Biochemist: The target is bacterial endonuclease III, a DNA repair enzyme, with this sequence: MADKINIDKIIKGLIKANQPRREFVQLMEEFKNPYLVLIACILSLRTNDLTTYPATLRMLEIGREPKDFAYCDLEKLTKAIYPVGFYQNKARQIIELSKIIVEKLDNKVPDTIEDLIKFNGVGRKTANLVLAKGFNIPAICVDVHVHRICNRLGYVKTKNPEETEFALREKLPKKYWLDINTLLVTHGQNVCKPINPKCDECPIKDYCSRLI

The starting design is a 94-residue minibinder: NKLKKIAKKTADLLDDIAEKLEDFIKAAQDVKDYKKEFKKKEKKGMSEDEVKAGKKEYNDRYYEMEKAGMKLLDAIDELMFYLEAVIYDFAASQ

Predicted complex (target, then binder):
């Protein structure tokens, strides 16, 4: 049987299911600001949303613009974001990149992957999220949820998230690029979990190869 | 054959993890040892400048431990993604 995966039905099914978004996911959708998306994404790396969300709110009490962090006291920022994972590293990263934005980039967050990944500690996942959620530029942020679900569906056959990004750039219709991350992160948090996925309750089970 | 290639790749990835784990443990021990010595000196009396310098040194060592920890987690991710790909291939062949 050589059936193609029906991505249109999958996307429609996920939208119709309207699964609840975690608070941090919703906050990232609401920012509409590349700088805020960038620094909040840094906080989220290797940290659960329940820790990241309150830490992001405390960081935003310090400020919301590159100039507010470029010359921020390191201990003040470190205290605000504690206990996110790697909070010493993240505080230094945020100050460093904010200095670069203020002093060398005319207060403008870069709007290309090539320029965004020049920041220390910023990889393709973070860069794509900044383009998609911050700039509304079509891009595909692939985290572990997107990677796992696309492989389980049979929509891609890839070894890691970076390969999944490129496979999706080749075959996912561009009209879905801005939506795919939030839909699959939410689906992964509610239904298609890493361990014991709730396949019996899955709103897209009829379109899934179940490669589990 | 495929099984030998899988076993070899897995072993290589585990070796990389073990190396990075050792680096992390050494860095974590360094942070722990420094904190103990700093607290002993602080109890015996330190100037305000000495306390500031000691706290900065602690934070710098903690930062180095974090870098080792991130490298370890990256190595673990590489193994996890590899094994997931092996599982997906097996599932697809059924």

How does it sit?

Structural biologist: All structures and binding effects here are computed by a model, not measured. The binder lays its second helix across the target. N59, D60, Y62, Y63, E66 and M70 cover the target's stretch from F86 to R92. L73, D74 and D77 meet target R46, while F81, Y88, D89 and A91 reach a patch running from target V144 to P161, plus L211.

Biochemist: What does the mutant E66N+D89W do?

Structural biologist: Predicted affinity is much lower, and no reliable pose emerges. E66 had hydrogen-bonded to the backbone of target Y87, Q88 and N89, and D89 formed a salt bridge with target K157. Both replacements remove a negative charge, so either could be responsible.

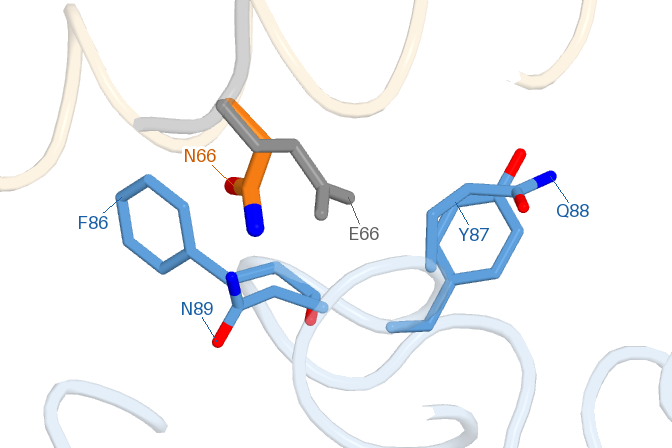
E66N overlaid on the earlier pose beside target F86 to N89, with the old side chain gray, the new orange and target residues blue. Dashes in these pictures mark polar contacts in a single prediction; the discussion ignores those that don't recur across predictions.

Biochemist: And D77E+Y88E?

Structural biologist: It has far lower predicted affinity, with no dependable pose. D77 paired with target R46, and Y88 rested against target N151. Glutamate keeps the charge at 77 but may not substitute for the ring at 88.

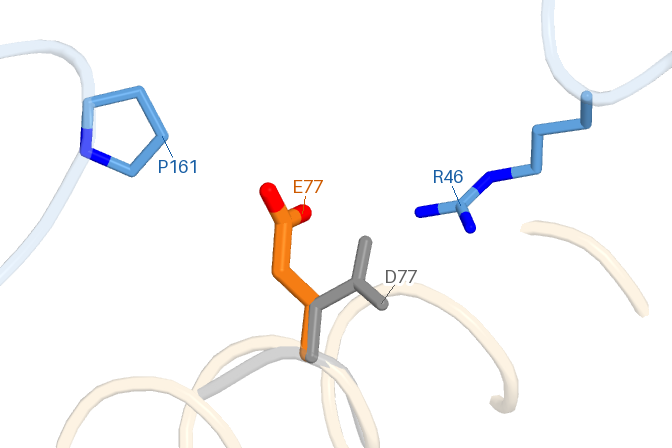
D77E overlaid on the earlier pose, with target R46 and P161.

Biochemist: D60E+E66D keeps both charges. What happens?

Structural biologist: Predicted affinity is sharply lower, and the placement is uncertain. D60 formed a salt bridge with target R92. Aspartate at 66 is one carbon shorter than glutamate and may fall short of the target backbone.

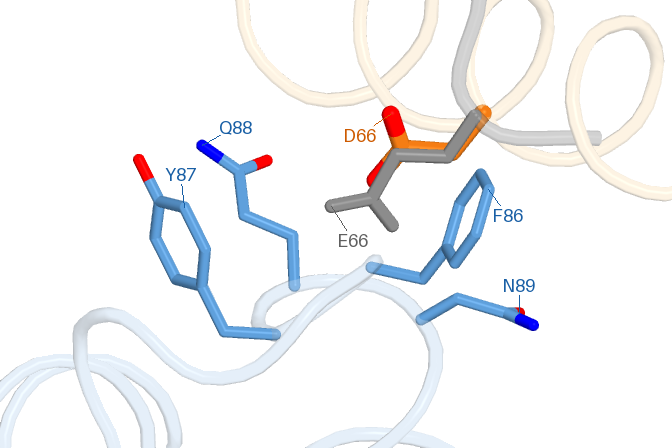
E66D with target F86 to N89.

Biochemist: What about E66Q+K67G+L73M?

Structural biologist: Again, much lower predicted affinity and no trustworthy pose. K67 only grazed target N89, while L73 lay against target R46 and F86. Glutamine loses E66's charge and glycine tends to destabilize helices, so there are several suspects.

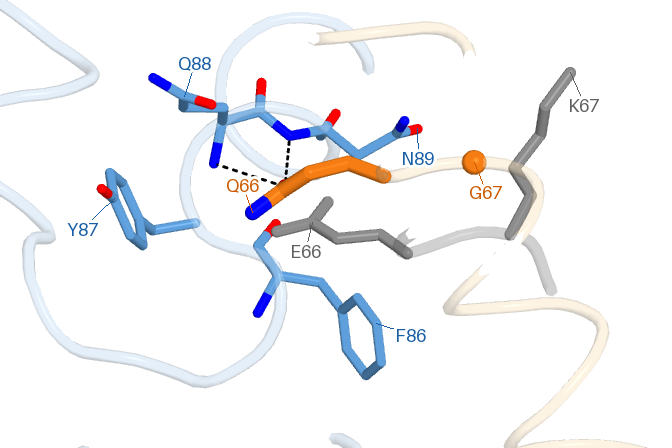
E66Q and K67G with target F86 to N89.

Biochemist: How does D77L+D89N fare?

Structural biologist: Its predicted affinity is far lower, and the complex is unresolved. Neutral side chains cannot keep the salt bridges to target R46 and K157, though their separate costs are unknown.

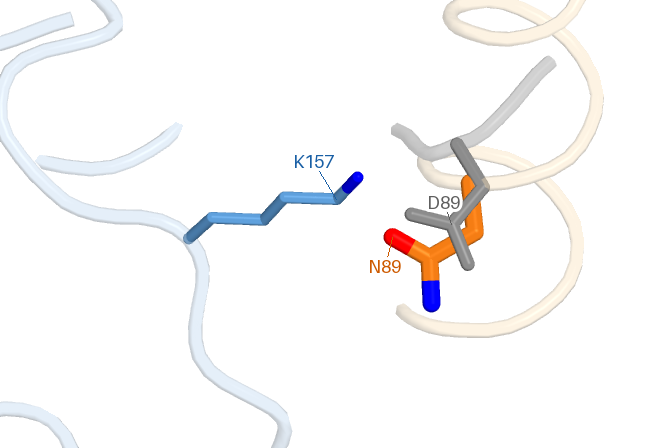
D89N with target K157.

Biochemist: And N59S+Y62W+E66M?

Structural biologist: The model gives much lower affinity and no firm pose. All three original residues touched target Q88. Serine shortens the reach, tryptophan adds bulk, and methionine cannot reproduce E66's hydrogen bonds.

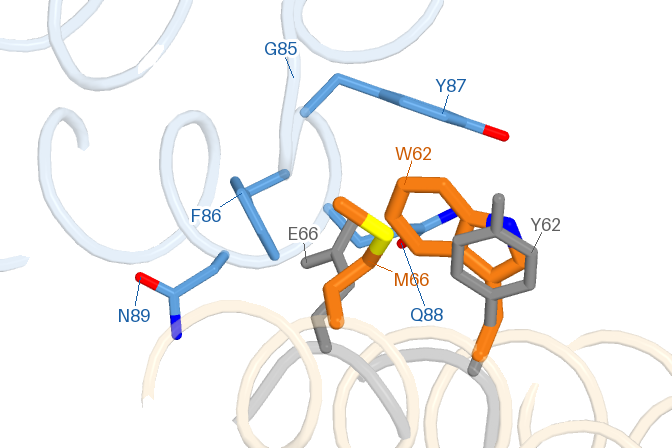
E66M and Y62W overlaid on the earlier pose, with target G85 to N89.

Biochemist: What comes of D74S+D77E+E84D?

Structural biologist: Predicted affinity is considerably lower, without a credible pose. D74 and D77 both paired with target R46, whereas E84 only brushed target H147. Losing the charge at 74 is a plausible cause.

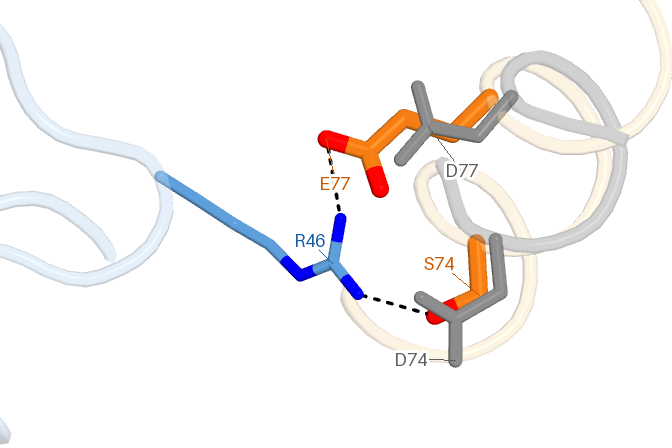
D77E and D74S with target R46.

Biochemist: What about Y62M+F81W?

Structural biologist: Far lower predicted affinity, and the binder has no clear placement. Y62 lay against target Y87 and Q88, and F81 against target V144, H147, N160 and P161. Methionine gives up a flat ring, and tryptophan may be too large for its site.

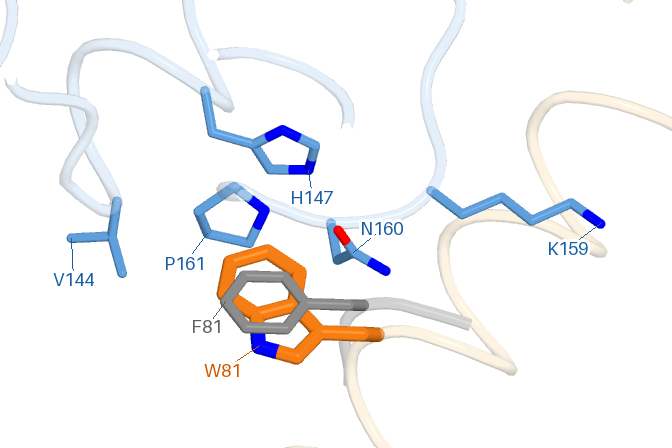
F81W with target V144, H147 and K159 to P161.

Biochemist: And M70I+L73Y+F81Y?

Structural biologist: Predicted affinity is higher, so this mutant replaces the starting design as incumbent. I70 keeps methionine's contacts with target F86 and N89 and adds R46. Y73 and Y81 keep their predecessors' partners, while D77 loses its salt bridge to target R46. A ring at 73 may suit the flat arginine and phenylalanine groups beside it, but no single replacement can take the credit.

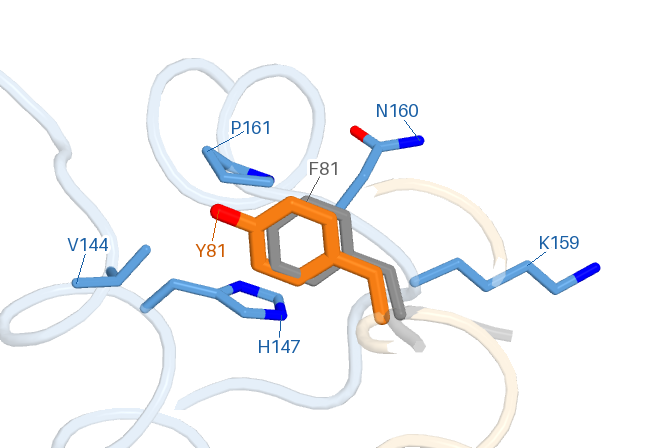
F81Y with target V144, H147 and K159 to P161.

Biochemist: On that incumbent, what does Y62F+G69A do?

Structural biologist: It has much lower predicted affinity. F62 still meets target Q88, and A69 rests against target F86, which glycine hardly reached. Farther along, Y81 loses contact with target V144. The added methyl might nudge the helix, but these contacts do not explain so large a drop.

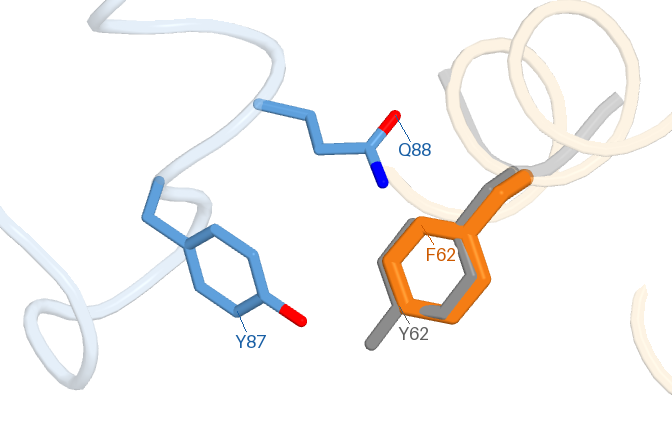
Y62F with target Y87 and Q88.

Biochemist: How about Y63E+D74R?

Structural biologist: Modelled affinity is far lower, with no reliable pose. Y63's ring lay against target N89 and R92. Arginine at 74 puts a positive charge where aspartate paired with target R46, which probably causes repulsion.

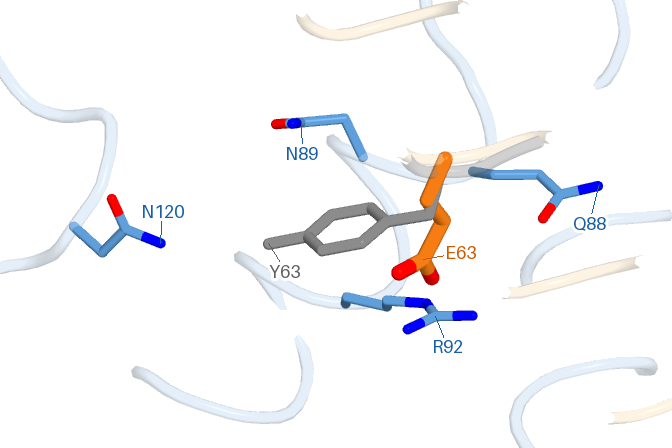
Y63E overlaid on the earlier pose, with target Q88, N89, R92 and N120.

Biochemist: And D60A+A92L?

Structural biologist: Predicted affinity is sharply lower. A60 loses the salt bridge and scarcely reaches target R92. Binder L92 makes fuller contact with target L211 and adds K157, but A91 loses its contact with L211. The new packing apparently does not make up for the losses.

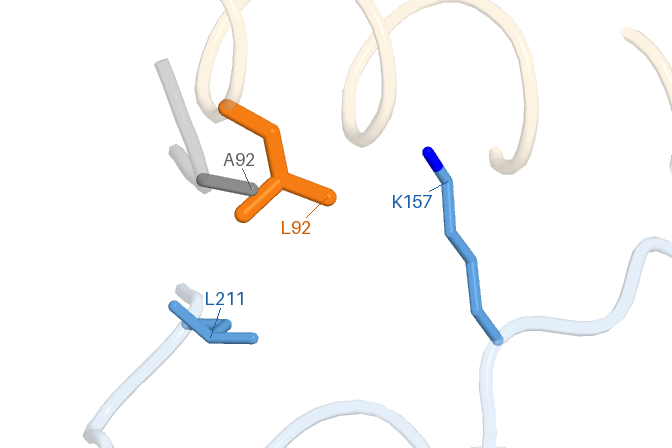
A92L with target K157 and L211.

Biochemist: What happens with N59V+E66Q+D74E?

Structural biologist: The prediction is much lower affinity and an uncertain pose. N59 had a backbone hydrogen bond with target R92, and D74 paired with target R46. Glutamine matches E66's length, so charge may matter at 66, although the other replacements cloud that inference.

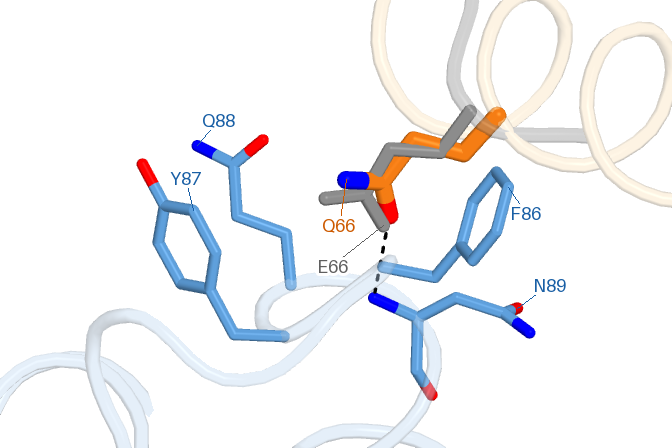
E66Q with target F86 to N89.

Biochemist: And with Y62A+D74F+A85S?

Structural biologist: Far lower predicted affinity, with no settled pose. Alanine removes the ring beside target Q88, and phenylalanine cannot form a salt bridge with target R46. A85 only skimmed target T158 and K159.

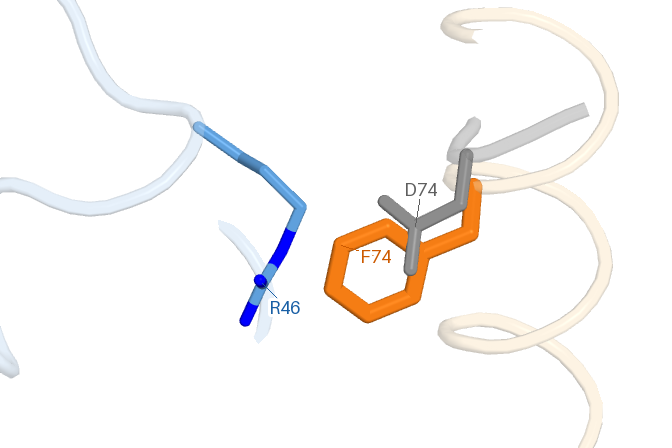
D74F with target R46.

Biochemist: How does Y63H+E66M+A92L compare?

Structural biologist: Its expected affinity is much lower than the incumbent's, and its placement is doubtful. Histidine offers target N89 and R92 a smaller ring, methionine gives up E66's hydrogen bonds, and leucine adds bulk near target L211.

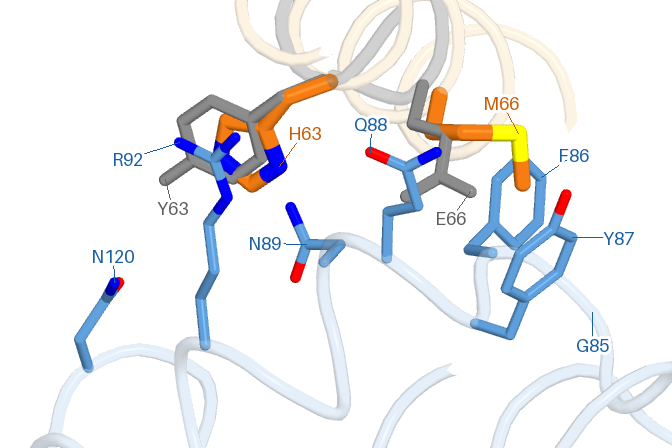
E66M and Y63H overlaid on the earlier pose, with target G85 to N89, R92 and N120.

Biochemist: What about E66K+Y73D?

Structural biologist: Predicted affinity is far lower, and no convincing pose forms. Lysine cannot accept hydrogen bonds from the target's backbone NH groups as glutamate can. Aspartate also removes the ring that lay against target R46 and F86.

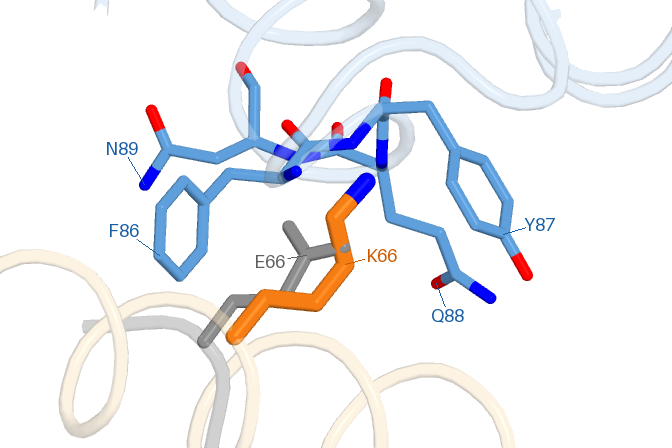
E66K overlaid on the earlier pose, with target F86 to N89.

Biochemist: And D60E+E84M?

Structural biologist: Predicted affinity is higher, and this becomes the incumbent. E60 keeps the salt bridge to target R92, though N59 loses its backbone hydrogen bond there. M84 settles against target R148, where E84 only brushed H147; methionine may suit the arginine's hydrocarbon stem. Neither replacement is isolated, but D60E's tolerance here points to E66D as the likelier problem in D60E+E66D.

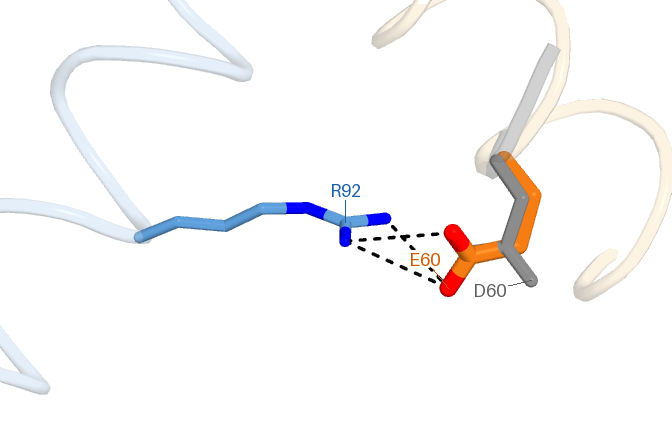
D60E with target R92.

Biochemist: Which design is best overall?

Structural biologist: That one, carrying D60E+M70I+L73Y+F81Y+E84M, with much higher predicted affinity than the start and a confidently modelled interface. Its sequence is: NKLKKIAKKTADLLDDIAEKLEDFIKAAQDVKDYKKEFKKKEKKGMSEDEVKAGKKEYNERYYEMEKAGIKLYDAIDELMYYLMAVIYDFAASQ

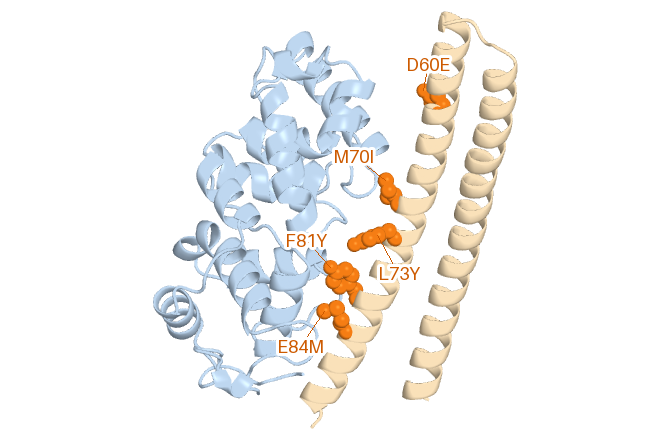
The final complex, with the target pale blue, the binder pale orange and side chains that differ from the start as orange spheres.

Biochemist: So what does this target want from a binder?

Structural biologist: The predictions favor glutamate at binder position 66, hydrogen-bonding to the backbone of target Y87 to N89. Every mutant that changes it has far lower predicted affinity, though none changes it alone. They also favor acids facing the target's basic residues: E60 for R92, D74 for R46 and D89 for K157. The salt bridge from D77 appears dispensable.

Around those charges, they favor binder tyrosines at 62 and 63 along target Y87 to R92, I70 and Y73 against target F86, Y81 against target V144, H147 and P161, M84 against target R148, and Y88 against target N151. Small alanines at 91 and 92 seem to suit target L211. Avoid neutralizing or reversing the key acids, changing the length of E66 or D74, or stripping away the rings, bearing in mind that each lesson rests on combined replacements.